Substitutions in a minibinder against a glycosyltransferase family 1 protein

The binder covered a patch of its target, a glycosyltransferase family 1 protein from Cyanobacteriota, that ran from a loop bearing two tyrosines and an arginine, across a helix presenting proline, valine and histidine, to the C-terminal region.

Target sequence: MIRKDKPIAKIIEILKDYTKLSDQKCELVLGVPFWQKPKDLDNLGVKMYDTTTEKQYLDLLNEVDILVAYYEKHRYYYRTSGVLSDAACCGCYVITSDYPVLRHQVNWPVSVGSTFKTFDEIPSLLDEAISYIREHGQDNQWLWREKRTAEEIATVFSKGNRE

Starting binder, 78 residues: MSRMERIYRAIKKILEEHRDKLSPEDVEDLEELAEDMKEDMEEGIDDIDDEDVVNMLLMIEDIISGIKSLSEFGLSLN

Computed backbone of the complex, before any changes:
């Protein structure tokens, strides 16, 4: 019957439509480890980059301006994503699923992204991302990275404990 | 007791004792977080890693920063 991984295809369709309709020049790319690549992705007609190695993965993150990442609620409502952290540390604006921990992750200590509850919100969030990048460049991502070292995080909890 | 259970109980205690001091959005976030953790624990799922714990605690600390510290709810980075 119909596979449950169809949400990825829907998101890619929305992103393809955005690149065609937007006044801004945008390029859509898909990063995936090719050894894990589902057959369904080959049929979507989108440019793909292999992210099997850490170098390939980080090279791609350093080349893109905006990361769009969907996470399933049952896996990520209280779990975090290393990909979002890596992308923010590489200077990306992050658009991801609106779950409490992920929402906090992209907005604390400074906003480096935004979240969606439905896929239909993604086009407006892309407009916001482009405006954000035009205004701030990558300055907030560098601050976010600086404030999220283990030493800085430990300071947050030490201050809370004292008070 | 597992880290999931400790975090779950701390969230329930925050909601029980301090609901009136929290925004509607924060209450909703904490309630849904607790319910999802409860469902996973009932299925025997206990697979959170250190990054999950840190980020959950950062979020919870931000929510309660004007009320109490996380140590008063039995939570810590360790």
């Amino acid at each position: 019957m119909i596979r449950k991984d169809k949400p990825i295809a829907k998101i890619i369709e929305i992103l393809k439509d955005y690149t065609k309709l937007s006044d801004q020049k945008c390029e859509l790319v898909l990063g995936v480890p090719f050894w894990q690549k589902p057959k369904d992705l080959d049929n979507l007609g989108v440019k793909m980059y292999d992210t099997t190695t850490e170098k390939q993965y980080l090279d791609l993150l350093n080349e893109v301006d905006i990361l769009v990442a969907y996470y399933e609620k049952h896996r990520y409502y209280y779990r975090t994503s290393g990909v979002l952290s890596d992308a923010a540390c590489c200077g990306c604006y992050v658009i991801t699923s609106d779950y409490p921990v992920l929402r906090h992750q992209v907005n604390w200590p400074v906003s480096v992204g935004s979240t969606f509850k439905t896929f239909d919100e993604i086009p407006s969030l892309l407009d916001e991302a482009i405006s954000y990048i035009r205004e701030h460049g990558q300055d907030n991502q560098w601050l976010w990275r600086e404030k999220r070292t283990a030493e800085e995080i430990a300071t947050v909890f030490s201050k809370g404990n004292r008070e | 007791m597992s880290r999931m259970e400790r975090i779950y109980r701390a969230i329930k205690k925050i909601l029980e004792e301090h609901r009136d001091k929290l925004s509607p959005e924060d209450v909703e976030d904490l309630e849904e977080l607790a319910e999802d953790m409860k469902e996973d624990m009932e299925e025997g799922i206990d697979d959170i890693d250190d990054e999950d714990v840190v980020n959950m605690l950062l979020m919870i600390e931000d929510i309660i920063s004007g009320i109490k510290s996380l140590s008063e709810f039995g939570l810590s980075l360790n």

The binder's second and third helices made most of the contacts, helped by its first helix, a connecting loop and its tail. All structures and outcomes here were predicted by computation, not measured. Each variant was built on and compared with the working design, meaning the best one so far. Residues belong to the binder unless marked as the target's.

1. Glu32→Phe with Leu77→Asp came out behind the starting design in the prediction. In helix 2, Phe32 kept the packing against target Tyr77 and reached target Pro100, but lost glutamate's hydrogen bond to that tyrosine. In the tail, Asp77 gave up leucine's contact with target Phe157. The binder also shifted, and either loss could have mattered.

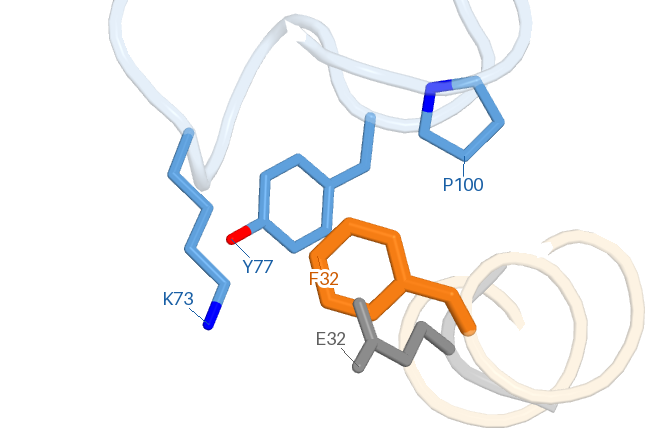
Glu32→Phe, with the old side chain gray, the new one orange, and target Lys73, Tyr77 and Pro100 blue. The close-ups each come from a single predicted structure, whose polar contacts are dashed; only those that persist from model to model count as bonds in the text.

2. Met59→Arg with Leu70→Phe fell far behind. Met59 in helix 3 had rested against target Pro100, Val101 and His104, and Leu70 in the tail against target Phe157. The variant could not be placed reliably, though a charge on that largely nonpolar patch at position 59 was a plausible liability.

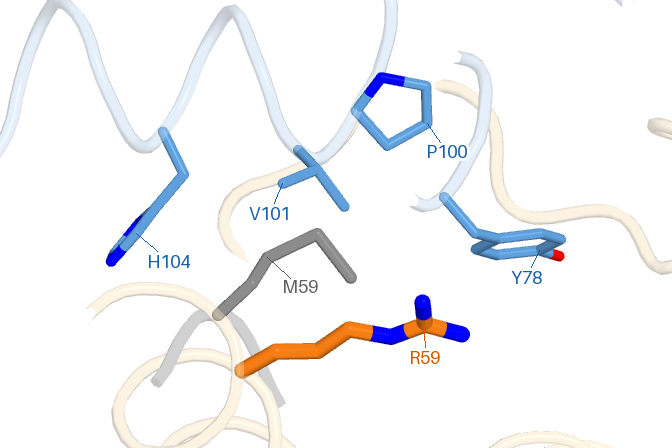
Met59→Arg beside target Tyr78, Pro100, Val101 and His104.

3. Asp29→Trp with Asp40→Thr also finished far behind. These helix 2 aspartates had formed salt bridges with target Arg103 and Arg79, respectively, and Asp40 had hydrogen-bonded to target Tyr78. Both charges were removed, but without a dependable model of the complex the cause stayed open.

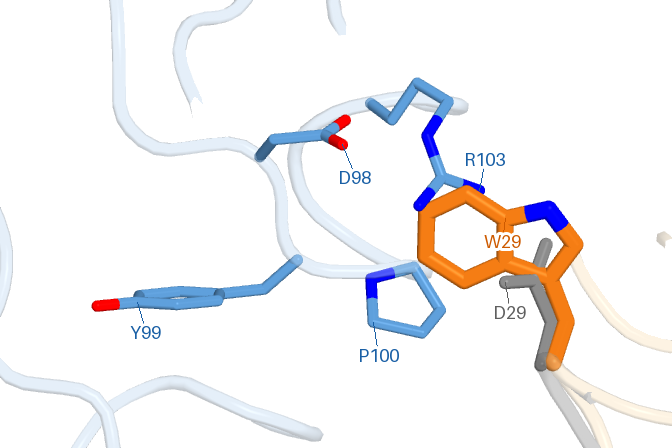
Asp29→Trp overlaid on the earlier pose, near target Pro100 and Arg103.

4. Leu70→Ala with Leu77→Met came out behind. Both tail leucines had leaned on target Phe157. Alanine offers much less surface to an aromatic ring and methionine is more flexible, which may have loosened the tail, although the variant's placement was uncertain.

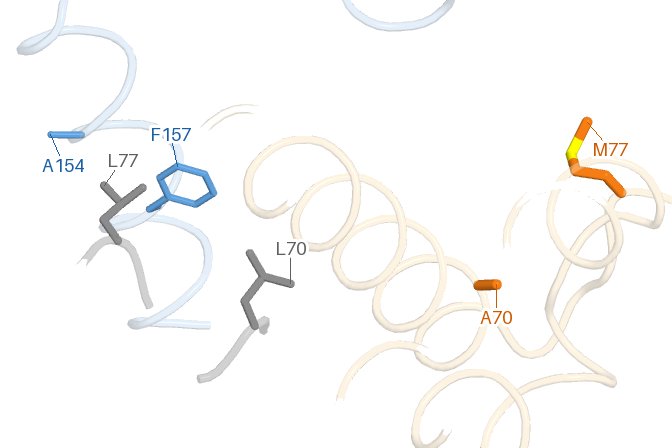
Leu70→Ala and Leu77→Met overlaid on the earlier pose, near target Ala154 and Phe157.

5. For Glu32→Leu with Leu58→Asn, the prediction put the variant far behind. Leu58 in helix 3 had sat among target Trp108, Ile153 and Phe157, probably a poor setting for a small polar amide. Leu32 also lacked any means of keeping the side-chain hydrogen bond to target Tyr77. No reliable arrangement emerged.

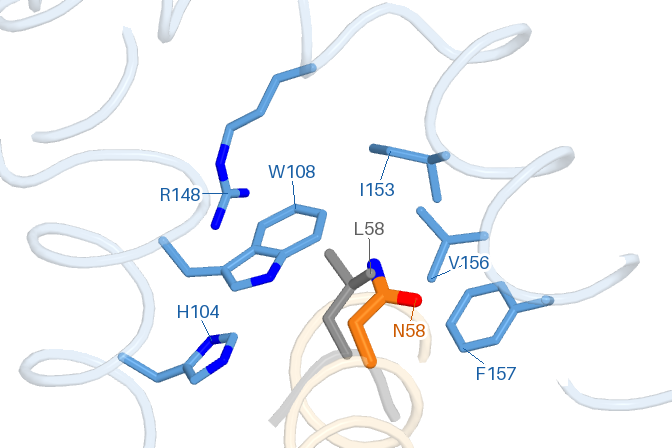
Leu58→Asn overlaid on the earlier pose, among target Trp108, Ile153 and Phe157.

6. Met59→Gln with Glu72→Leu landed far behind. Glu72 in the tail had only grazed target Glu163, so suspicion fell more on the polar glutamine, which replaced methionine against target Pro100, Val101 and His104. The complex was too uncertain to confirm this.

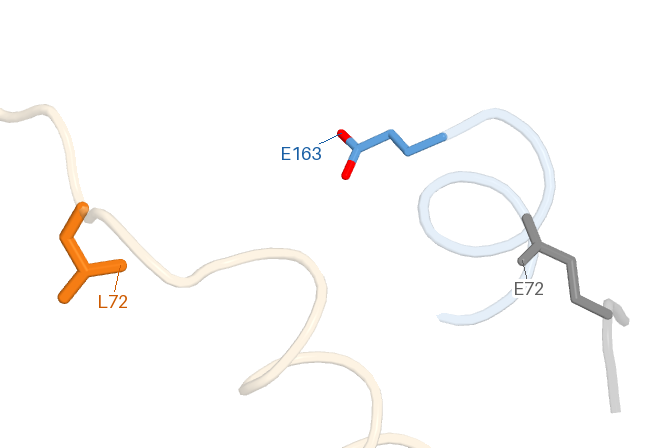
Glu72→Leu overlaid on the earlier pose, near target Glu163.

7. Leu57→Ile, Asp62→Met and Ser69→Ala together came out far behind. In helix 3, Leu57 had touched target Phe157 and Asp62 had hydrogen-bonded to target His104, while Ser69 in the tail had met target Gly160 and Asn161. Losing that bond or reshaping residue 57 might have hurt, but the new contacts could not be established.

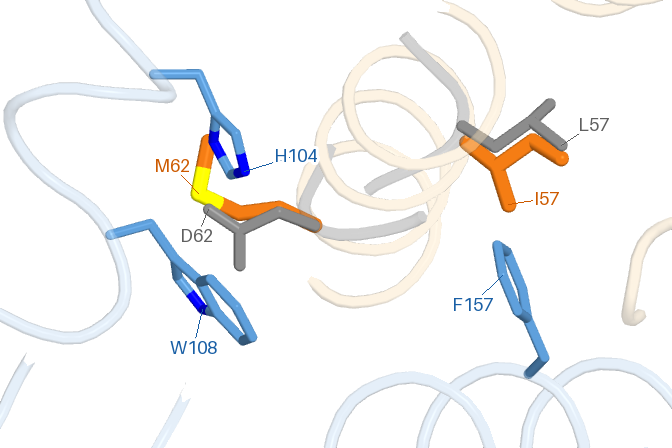
Asp62→Met and Leu57→Ile with target His104, Trp108 and Phe157.

8. Asp29→Phe with Leu58→Thr left the design far behind. The pair removed the charge facing target Arg103 and shortened the side chain facing target Trp108, Ile153 and Phe157. As with asparagine, a small polar residue at 58 may have covered too little, though the binder's position was again unresolved.

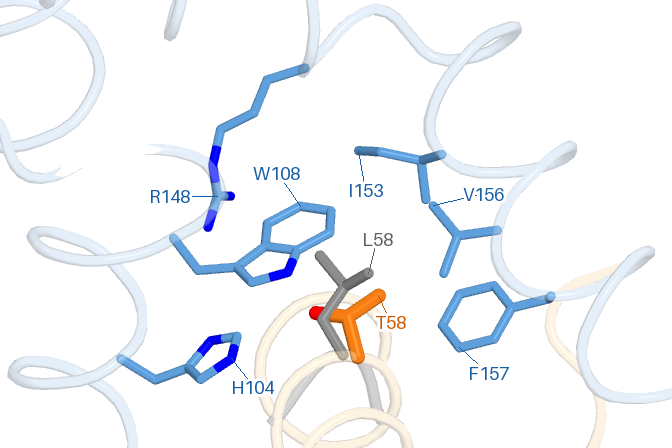
Leu58→Thr overlaid on the earlier pose, among target Trp108, Ile153 and Phe157.

9. Asp52→Ser with Glu61→Lys came out ahead and became the working design. In helix 3, Ser52 preserved the contact with target Arg79 and the hydrogen bond to the backbone of target Thr80. Lys61 lay against target Val156 and Phe157, which glutamate had only brushed, perhaps thanks to its longer hydrocarbon stem. Glu51 gained a hydrogen bond to target Ser85, and Asp47 traded its salt bridge with target Arg79 for a backbone hydrogen bond. Neither substitution was tested alone.

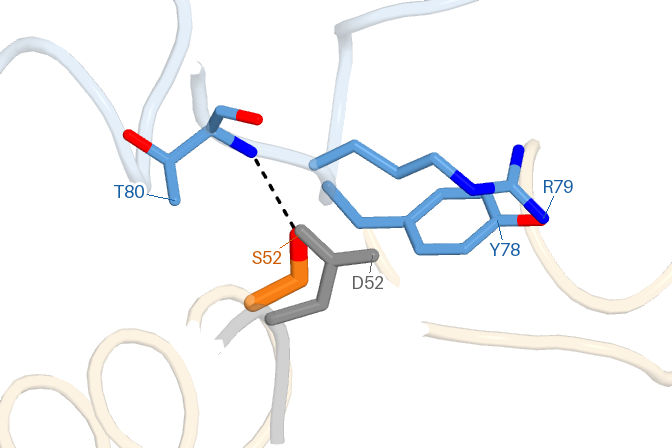
Asp52→Ser beside target Tyr78, Arg79 and Thr80.

10. Asp36→Met moved ahead in the prediction and was carried forward too. This helix 2 position still lay against target Tyr77 and Tyr78 and now reached target Lys73, which also gained a salt bridge with Glu32. A flexible nonpolar side chain probably suited the two aromatic rings better than a carboxylate had.

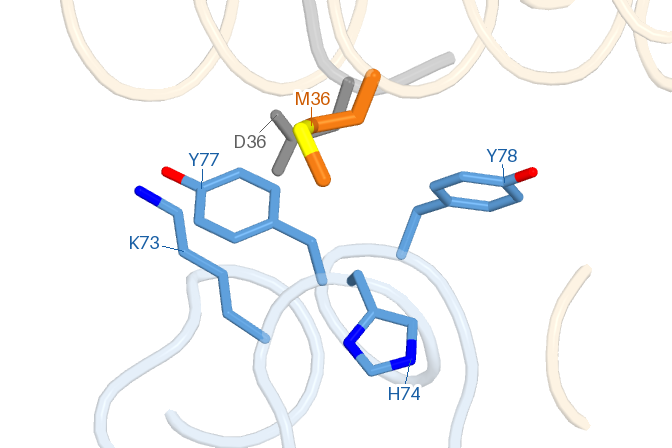
Asp36→Met beside target Lys73, Tyr77 and Tyr78.

11. Met59→Val alone came out behind. Valine retained target Val101 and His104 but no longer reached target Pro100. Although Leu33 picked up that proline, Leu58 lost target Ile153 and Asn55 lost target Gln105. Position 59 seemed to need length as well as nonpolar character.

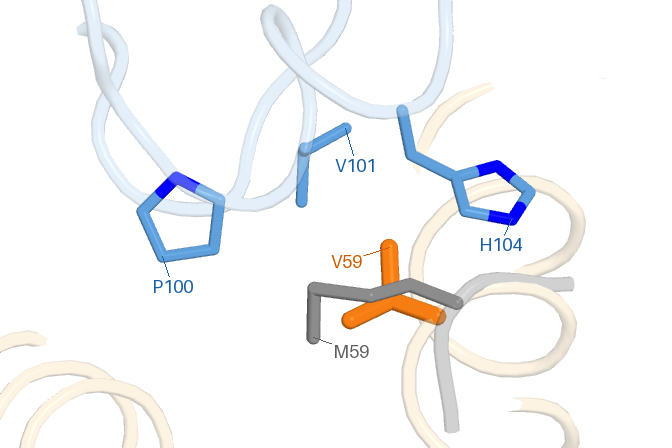
Met59→Val facing target Pro100, Val101 and His104.

12. Combining Met4→Ile, Met59→Val and Asp62→Thr also put the variant behind. In helix 1, Ile4 only skimmed target Tyr78, where methionine had packed, and Val59 again lost target Pro100. Thr62 kept the hydrogen bond to target His104 without the packing. Valine had already hurt on its own, so this said little about threonine.

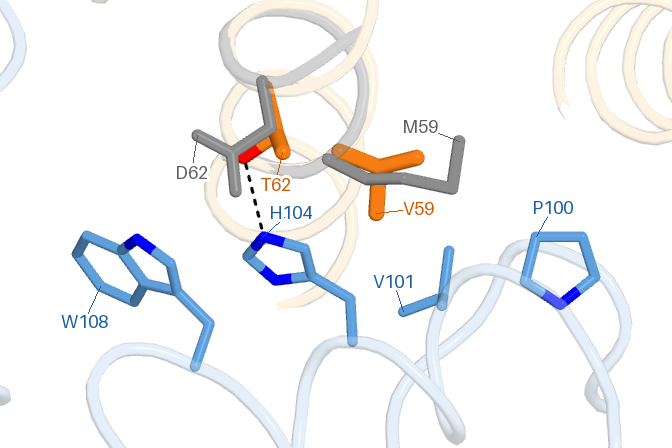
Met59→Val and Asp62→Thr with target Pro100, Val101, His104 and Trp108.

13. Asp47→Glu, Leu58→Ile and Leu70→Gln finished behind. In the connecting loop, Glu47 maintained the backbone hydrogen bond with target Arg79. Ile58 stayed on target Trp108 but exchanged target Ile153 and Phe157 for target Arg148, Glu151 and Glu152. Gln70 and Leu57 also came away from target Phe157, a possible source of the setback.

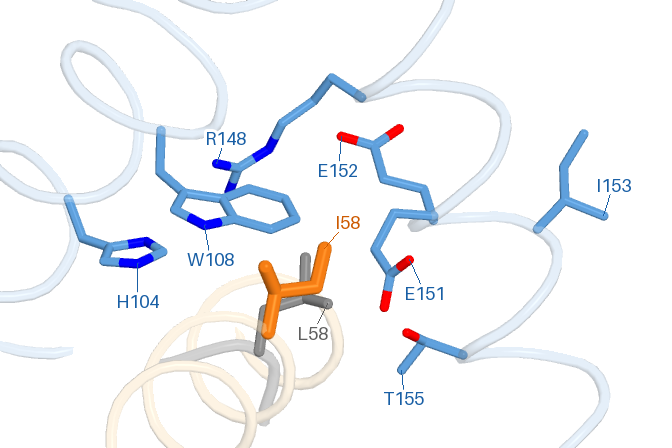
Leu58→Ile among target Trp108, Arg148, Glu151, Glu152 and Ile153.

14. Leu57→Val by itself dropped far behind. The shorter, branched side chain met target Thr155 instead of target Phe157, while Leu58 lost target Ile153 and Phe157 and Lys61 lost target Val156. Removing one carbon apparently rearranged the packing along helix 3, and a new hydrogen bond from Asp62 to target Trp108 did not compensate.

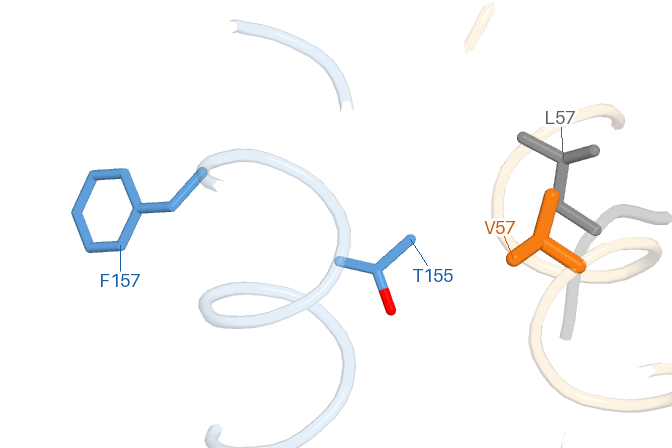
Leu57→Val near target Thr155 and Phe157.

15. With Met4→Asn, Met56→Phe and Leu70→Phe, the design came out far behind. Asn4 replaced packing against target Tyr78 with a hydrogen bond. Met56 in helix 3 had touched target Tyr78 and Val101, whereas the rigid Phe56 only grazed the valine. Phe70 and Leu77 both lost target Phe157, so the larger rings had brought less contact.

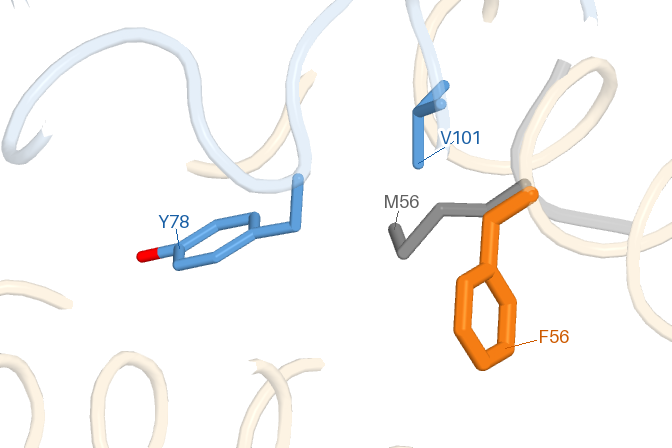
Met56→Phe near target Tyr78 and Val101.

16. Leu58→Met alone ended up behind. Methionine left target Trp108, Ile153 and Phe157 for target Glu151 and Glu152. Being nonpolar was evidently not enough here, and losing those hydrophobic partners was the likely cost.

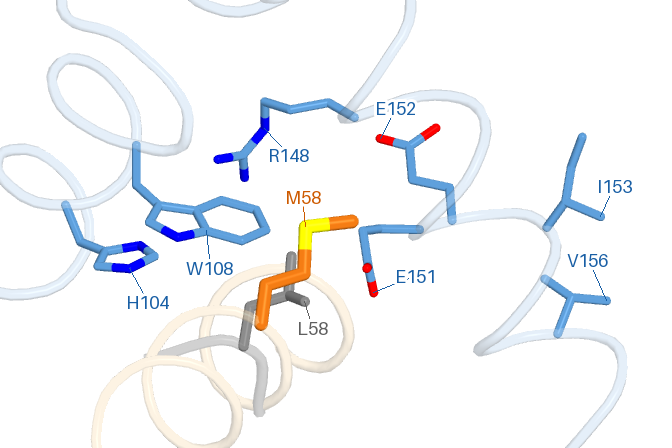
Leu58→Met among target Trp108, Glu151, Glu152 and Ile153.

17. Ile48→Tyr, Leu57→Glu and Leu58→Phe fell far behind in the prediction. In the connecting loop, Tyr48 kept its contact with target Tyr78, added a hydrogen bond to it and reached target Arg79. However, Glu57 lost target Phe157 and found no stable partner, and Phe58 held only target Trp108. The earlier sensitivity of position 57 made glutamate a reasonable suspect.

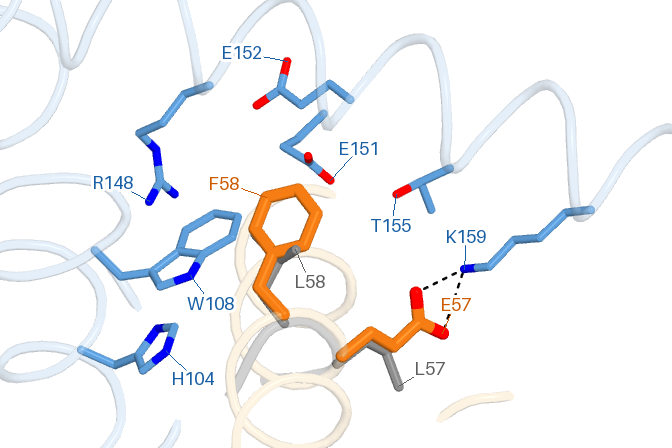
Leu58→Phe and Leu57→Glu with target Trp108, Glu151, Glu152 and Thr155.

18. Asp29→Ile, Leu58→Phe and Asp62→Thr came out ahead, and all were kept. Ile29 gave up the salt bridge with target Arg103, stayed on target Pro100 and added target His104. Phe58 kept target Trp108 while exchanging target Ile153 and Phe157 for target Glu151 and Glu152. Thr62 held its hydrogen bond and packing with target His104 and added target Trp108. The binder shifted, and Glu32 moved its salt bridge from target Lys73 to target Arg103, perhaps standing in for Asp29. The gain could not be assigned to any one substitution.

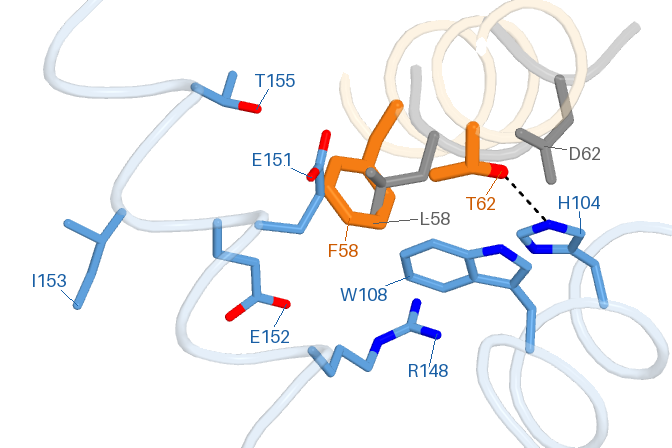
Leu58→Phe and Asp62→Thr with target His104, Trp108, Glu151 and Glu152.

That last variant was the best overall, far ahead of the start and with a confidently predicted interface. It carried Asp29→Ile, Asp36→Met, Asp52→Ser, Leu58→Phe, Glu61→Lys and Asp62→Thr.

Final sequence: MSRMERIYRAIKKILEEHRDKLSPEDVEILEELAEMMKEDMEEGIDDIDDESVVNMLFMIKTIISGIKSLSEFGLSLN

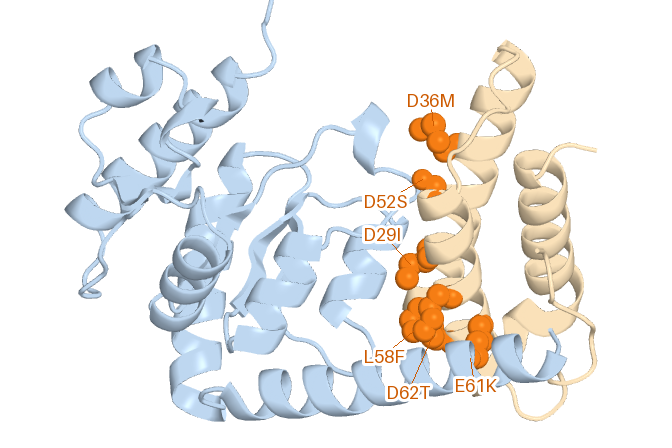
The final complex, with the target pale blue, the binder pale orange and the side chains that differ from the start as orange spheres.

The predictions favored nonpolar cover over the target's tyrosine loop and neighboring helix. Met4, Leu33, Met36, Met37, Ile48 and Met56 surrounded target Tyr78, with Asp40 supplying a hydrogen bond, and methionine at 36 was the only gain traced to a single substitution. Ile29, Leu33 and the long Met59 shared target Pro100, Val101 and His104. Beside target Trp108, the favored combination was a large hydrophobic residue at 58 and a small hydrogen-bonding one at 62.

Around that core, the predictions favored matched polar partners: Glu32 with target Arg103, Glu51 with target Arg79, Asn55 with target Thr80, and Lys61 with target Glu151 and Thr155. They disfavored valine at 57 or 59 and methionine at 58, each tested alone. Variants with polar residues at 57, 58 or 59, or with the tail leucines replaced, also came out behind, though always with several substitutions at once. Those cautions arose before the final shift, after which target Phe157 was no longer among the main contacts, so the preferences at 57 and in the tail may depend on how the binder sits.